Mutating a nanobody against a MoaD/ThiS family protein

The starting design was a 125-residue nanobody, modelled with its CDR3 lying along an exposed strand of the target and its CDR2 beside a short helix. The target was a MoaD/ThiS family protein from Alphaproteobacteria. Every structure and binding effect described here was computed, and none was measured.

Target sequence: MKILFFGRLADSLGRELELDVPETGCTVAELRGRLAGAVSSPGVRACIDRVIVADSARVLPHHEVAFVPPLSGG

Starting nanobody: QVQLQESGGGTVQPGGSLKLSCSAAPESGYSIAVMGWFRQAPGQEREFVAGIFWRNGNTYYADSVKGRFTISRDNAMNAVYLQMNSVKAEDTAVYYCAALLLRVSGGTTRVQNYWGQGTQVTVSS

This is the structural model for those sequences.
Amino acid sequence: MKILFFGRLADSLGRELELDVPETGCTVAELRGRLAGAVSSPGVRACIDRVIVADSARVLPHHEVAFVPPLSGG
Amino acid sequence: QVQLQESGGGTVQPGGSLKLSCSAAPESGYSIAVMGWFRQAPGQEREFVAGIFWRNGNTYYADSVKGRFTISRDNAMNAVYLQMNSVKAEDTAVYYCAALLLRVSGGTTRVQNYWGQGTQVTVSS
Repeated sequence: MKILFFGRLADSLGRELELDVPETGCTVAELRGRLAGAVSSPGVRACIDRVIVADSARVLPHHEVAFVPPLSGG
Repeated sequence: QVQLQESGGGTVQPGGSLKLSCSAAPESGYSIAVMGWFRQAPGQEREFVAGIFWRNGNTYYADSVKGRFTISRDNAMNAVYLQMNSVKAEDTAVYYCAALLLRVSGGTTRVQNYWGQGTQVTVSS
């Protein structure tokens, strides 16, 4: 599965990474944990197929998942 | 097959300080992208505490520890540290070091996460 990063996250991690996800999928919360806290800072939102989702949302290997930092200047 | 070696756990009084350490020994061809700390109290889910991006040294924290805990690193030692100040009873947990490693193969950047075995921190009077 490809994971996309925007803003400050892209500066720190690059624009995309590949991560193996089970065929049965995982939750966004589990995915954040599989990234070792890289996207766990407050205000980082998850998107599946360009739609903002809650951490309880399920991710499948075919989804396009993106992490977007908050827009605040600081 | 990456080993994360944690140390520094123990008992501390409320308002006290404690410093945790973790070192990584990545295999050849892998590089560190992120190191950080998680914690788990009995009956709770594991929660994020603090992290540091290896590329630029930028740090980030959970709201519950911001202003009290400081994460830092030593690039030469592949080590990360968590300075815990003004500790509270709610900080009692097993603290786990976590690392995100990168490998570039065939034009693709792959990631894999690793966990330490945990070190106990107990805040008690």

Residues are numbered sequentially along each chain, without an antibody numbering scheme. In CDR3, Thr109 and Val111 made backbone hydrogen bonds with the target's Glu18, while Leu100 rested against its Leu35. In CDR2, Phe53, Arg55 and Asn56 gathered around the target's Ser12. The target's loop from Ala36 to Pro42 lay across the nanobody's Val34, Phe38, Phe48, Tyr60, Asp63 and Ala98. Each step mutated the running best, which began as this design.

The first step was Asn113→Leu, in CDR3. Honestly, the mutant looked like an improvement in the predictions. Asparagine had touched the target's Arg34, and leucine reached Ala36 as well, plausibly a good match for that small nonpolar side chain. The nanobody's Val34 also met Ala36, although Arg55 lost a hydrogen bond to the backbone of the target's Asp11. Leu113 was carried forward.

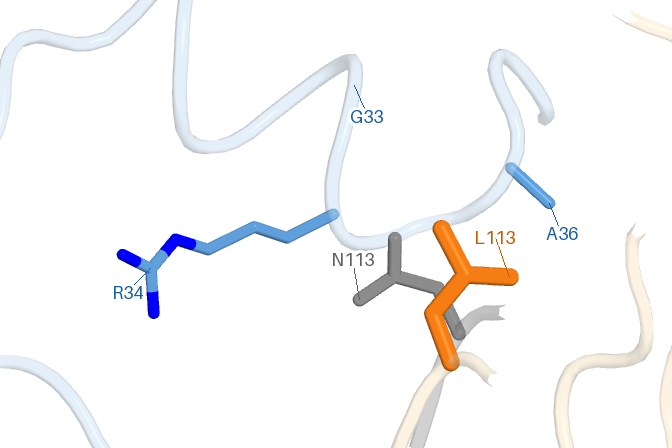
Asn113→Leu near the target's Gly33, Arg34 and Ala36, with the old side chain gray, the new one orange and target residues blue. The close-ups each come from a single predicted structure, whose polar contacts are dashed; only those that persist from model to model count as bonds in the text.

Next came Leu100→Ile and Leu113→Phe, both in CDR3. Against the target, this variant was predicted to perform far worse than the running best. The leucines had covered the target's Arg34, Leu35 and Ala36, but now the nanobody could not be placed reliably. Isoleucine branches closer to the backbone and phenylalanine is bulkier, so either might have spoiled the fit.

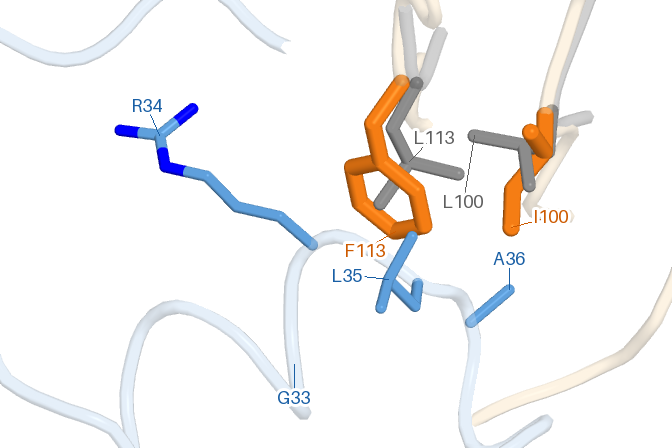
Leu100→Ile and Leu113→Phe with the target's Gly33, Arg34, Leu35 and Ala36.

With Leu102→Val and Val111→Ala in place in CDR3, predicted binding was stronger than for the running best. Position 102 made no lasting target contact in either form. Ala111 gave up the target's Leu19 but kept Leu17 and the backbone bond to Glu18. Smaller side chains may have let the loop settle more comfortably, though the contacts showed no clear gain and neither mutation could be credited alone. Both were kept.

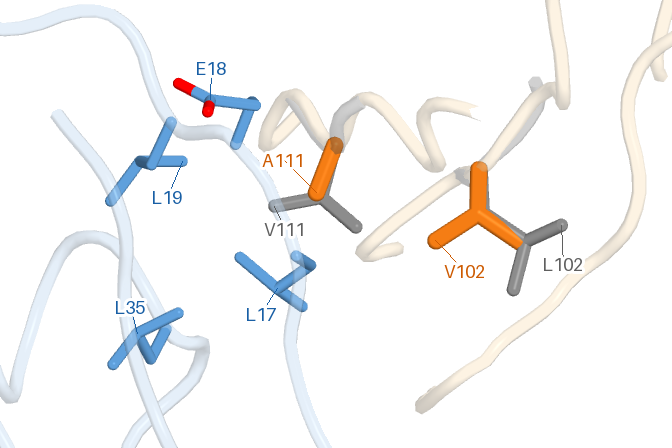
Leu102→Val and Val111→Ala with the target's Leu17, Glu18, Leu19 and Leu35.

The following step tried Phe53→Trp in CDR2. The modelled mutant looked like a step backward. Tryptophan touched the target's Ser12, Leu13 and Ala38 just as phenylalanine had, and Arg55 even regained its bond to Asp11. The contacts did not explain the loss, though the larger ring may have fitted awkwardly.

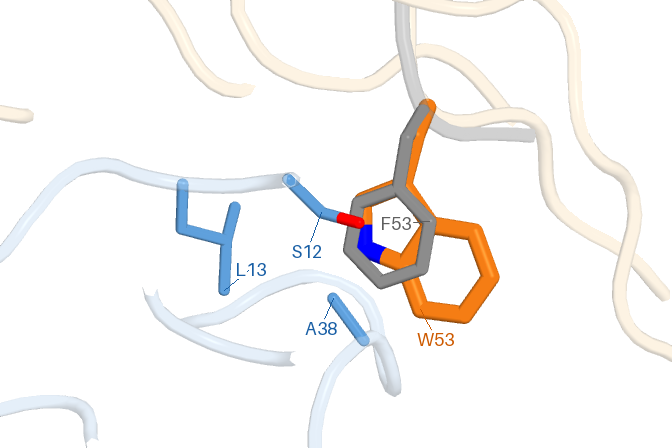
Phe53→Trp beside the target's Ser12, Leu13 and Ala38.

At the same position, the Phe53→Tyr variant performed on par with the running best in the calculations. Tyrosine preserved the ring's contacts and added a hydrogen bond to the backbone of the target's Ala38. A hydroxyl must give up water to make such a bond, which may be why it brought no net benefit. Phe53 stayed.

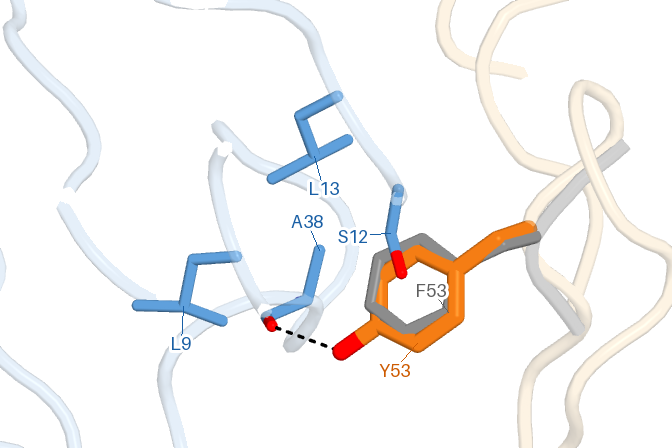
Phe53→Tyr among the target's Leu9, Ser12, Leu13 and Ala38.

With Arg110→Lys in CDR3, expected binding was about the same as for the running best. Arg110 had formed salt bridges with the target's Glu18 and Asp20 in the starting design, but by now it only grazed Glu18. Lysine did likewise, so exchanging these positive side chains probably had little to disturb. Arginine was retained.

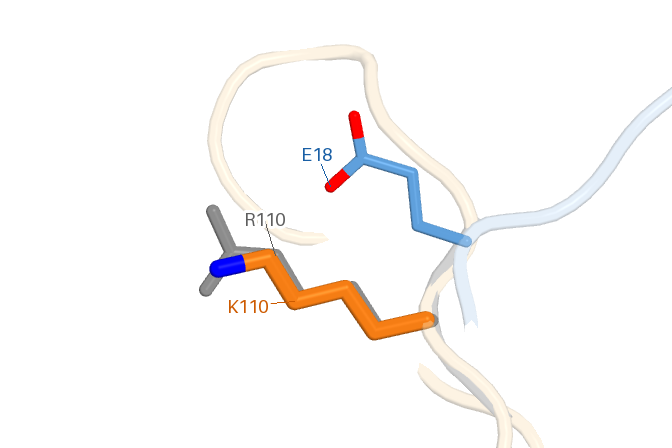
Arg110→Lys next to the target's Glu18.

Phe53→Val and Asn56→Ser then arrived together in CDR2. Honestly, this mutant looked like a big step backward in the model. Valine still touched the target's Ser12 but no longer reached Leu13 or Ala38, and serine lost asparagine's hydrogen bond to Ser12. Both replacements were shorter, so the loop probably lost some of its hold on the helix, with the share of each unknown.

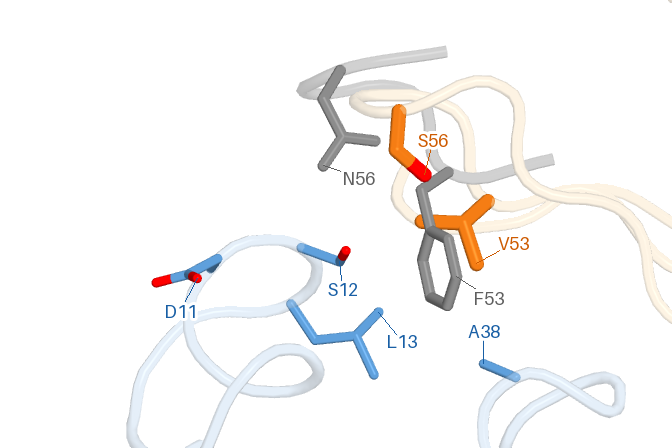
Phe53→Val and Asn56→Ser with the target's Asp11, Ser12, Leu13 and Ala38.

Another step paired Arg55→Ile in CDR2 with Ala111→Leu in CDR3. The variant's computed performance was far worse than that of the running best. Ile55 still met the target's Ser12, and Leu111 kept Leu17 and the backbone bond to Glu18. The nanobody's Arg110 regained a salt bridge to Glu18, while its Leu113 slipped off Ala36. These modest changes did not account for so large a drop. Crowding at 111 or the loss of arginine near the acidic Asp11 could each have contributed.

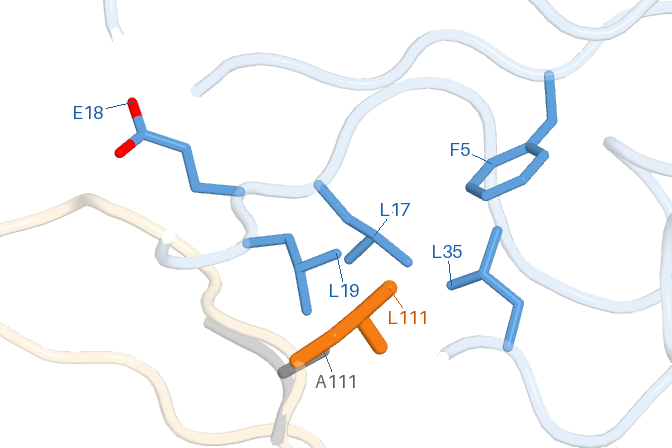
Ala111→Leu with the target's Phe5, Leu17, Glu18, Leu19 and Leu35.

With Leu100→Gly in CDR3, predicted binding was far weaker than for the running best, and no trustworthy complex emerged. Glycine removed the side chain that had lain against the target's Leu35 and also allowed more backbone freedom. Because this mutation came alone, it suggested that Leu100 anchored the interface or held the loop in shape.

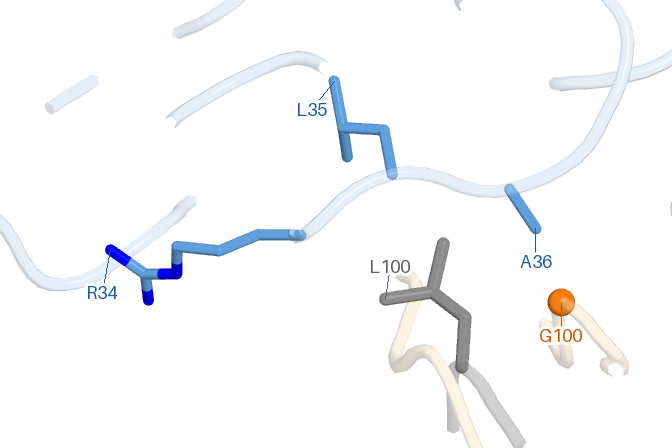
Leu100→Gly near the target's Arg34, Leu35 and Ala36.

Then came Arg55→Gly in CDR2 with Thr109→Ile in CDR3. In the predictions, the mutant looked like a major step backward. The nanobody shifted on the target, position 55 lost Ser12, and position 109 lost its backbone bond to Glu18. Neither new residue found a stable partner. Because the whole nanobody had moved, the local losses could not reveal which mutation was responsible.

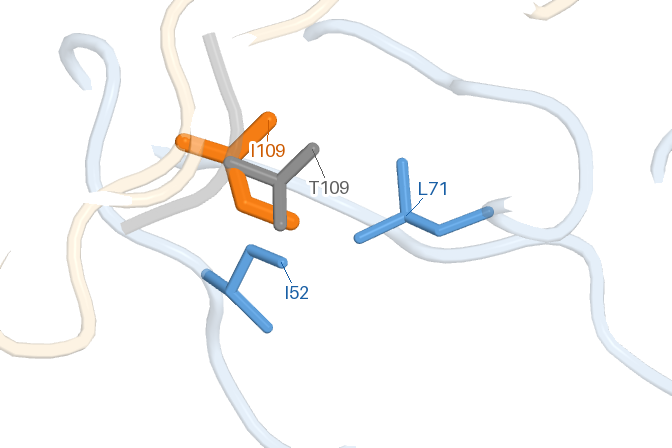
Thr109→Ile with the target's Ile52 and Leu71, the old binder overlaid on the new pose.

Back in CDR2, the Phe53→Leu variant was computed to perform worse than the running best. Leucine retained the target's Ser12 but lost Leu13 and Ala38, as valine had, and the framework's Phe48 came away from Ala36. Taken together, the substitutions suggested that a flat, six-membered ring best spanned the gap between the target's helix and loop.

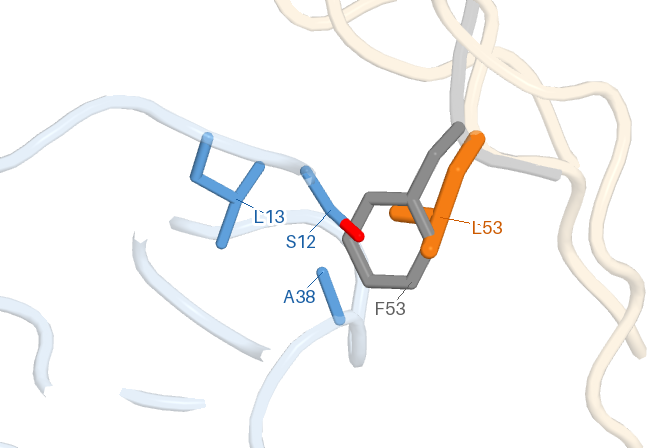
Phe53→Leu beside the target's Ser12, Leu13 and Ala38.

With Thr109→Ile alone, modelled binding was about the same as for the running best. Isoleucine preserved the backbone bond to the target's Glu18 and added contact with Leu17. Both side chains are beta-branched and suit an extended strand, which may explain the tolerance. This pointed to Arg55→Gly, alone or in combination, as the cause of the earlier shift. Thr109 remained.

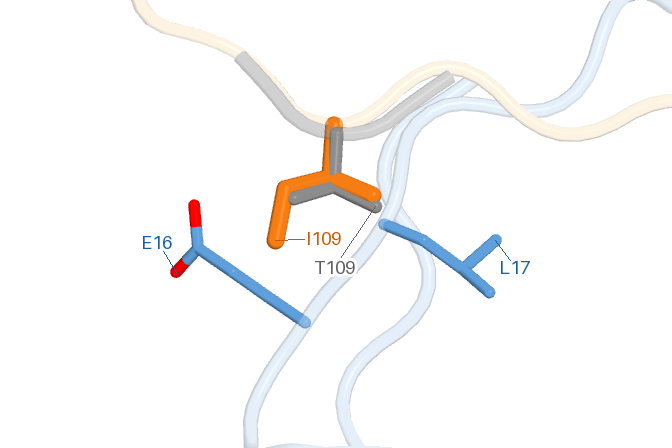
Thr109→Ile alongside the target's Glu16 and Leu17.

The next mutation was Tyr60→Phe, in CDR2. Honestly, the computed result looked like a wash. Removing the hydroxyl cost a hydrogen bond to the backbone of the target's Ala36, but the ring stayed against Gly37 and Ala38. That bond apparently contributed little, and the running best kept its tyrosine.

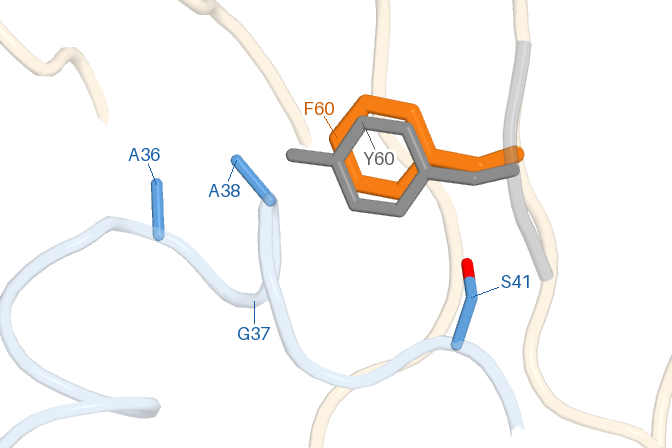
Tyr60→Phe with the target's Ala36, Gly37, Ala38 and Ser41.

In CDR3, the Leu113→Ser variant was predicted to perform better than the running best. Serine traded leucine's contacts with the target's Arg34 and Ala36 for a hydrogen bond to the Arg34 backbone. The neighboring loop also sat differently: the nanobody's Val34, Phe48 and Tyr60 let go of Ala36, while Val34 met Ala38, Phe38 met Gly37 and Phe48 met Ser40. The original asparagine had been polar too but had not made this bond, so serine's short reach probably mattered more than polarity itself. Ser113 was carried forward.

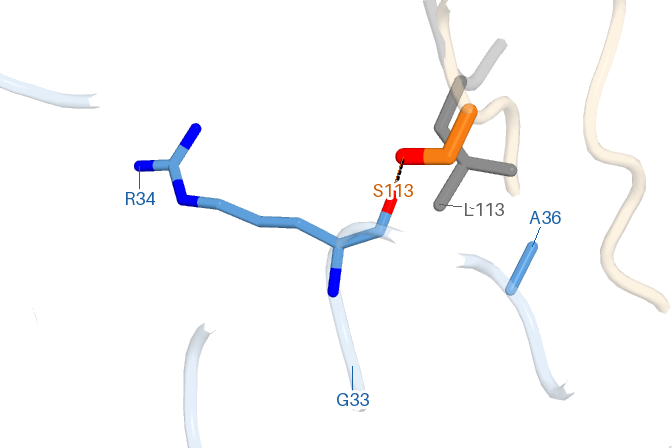
Leu113→Ser near the target's Gly33, Arg34 and Ala36.

With Ala98→Phe at the base of CDR3, expected binding was far weaker than for the running best. Phenylalanine still touched the target's Ala36, but the newly gained contacts with Gly37, Ala38 and Ser40 all disappeared. A ring in place of a methyl group probably propped the target's loop away from the nanobody.

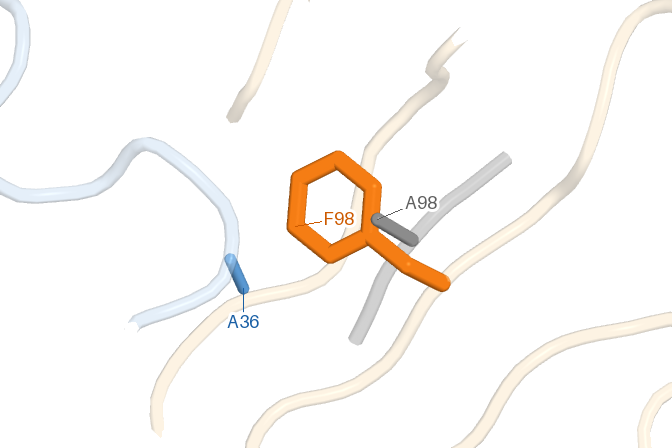
Ala98→Phe against the target's Ala36.

Leu100→Trp followed, also in CDR3. The mutant looked like a large step backward in the modelling, which gave no dependable placement to replace leucine's contact with the target's Leu35. Since glycine had fared badly too, and isoleucine had in its pairing, this site seemed to need a particular size and shape, beyond simply a hydrophobic residue.

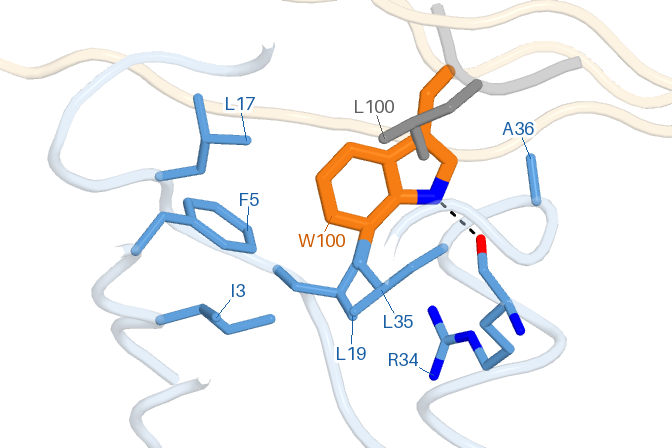
Leu100→Trp with the target's Ile3, Phe5, Leu17, Leu19, Arg34, Leu35 and Ala36.

In CDR2, the Asn56→Asp variant was computed to perform on par with the running best. Aspartate kept the hydrogen bond to the target's Ser12 and also nestled against it. Both side chains have similar length and can accept a hydrogen bond, which seemed to matter more than charge. Asn56 was left in place.

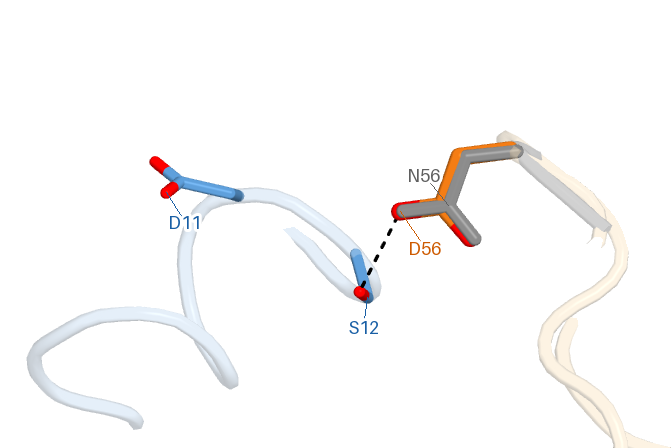
Asn56→Asp beside the target's Asp11 and Ser12.

The best design overall carried Leu102→Val, Val111→Ala and Asn113→Ser. It was predicted to bind far better than the start, with a confidently modelled interface.

Final nanobody: QVQLQESGGGTVQPGGSLKLSCSAAPESGYSIAVMGWFRQAPGQEREFVAGIFWRNGNTYYADSVKGRFTISRDNAMNAVYLQMNSVKAEDTAVYYCAALLVRVSGGTTRAQSYWGQGTQVTVSS

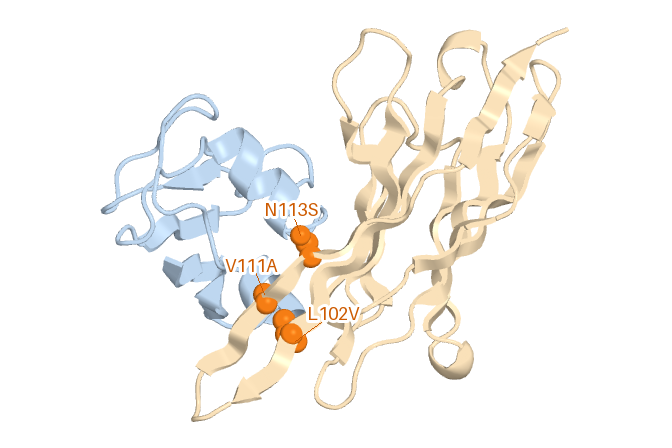
The final complex, with the target pale blue, the nanobody pale orange and side chains that differ from the start as orange spheres.

The predictions favored a binder that fitted this target closely without crowding it. In CDR3, that meant leucine at 100 against the target's Leu35, a small residue at 98 against Ala36, and serine at 113 bonding to the Arg34 backbone. Positions 109 and 111 paired with the target's Glu18 through their backbones. Threonine or isoleucine served at 109, arginine or lysine at 110, and alanine at 111 was favored together with valine at 102.

In CDR2, the predictions favored phenylalanine or tyrosine at 53, against the target's Ser12 and Leu13, and asparagine or aspartate at 56 to bond with Ser12. Either phenylalanine or tyrosine suited 60, beside Gly37. Arg55 looked worth keeping, although it was only replaced in paired mutations. The changes to avoid were glycine or tryptophan at 100, a bulky ring at 98, and tryptophan or an aliphatic side chain at 53.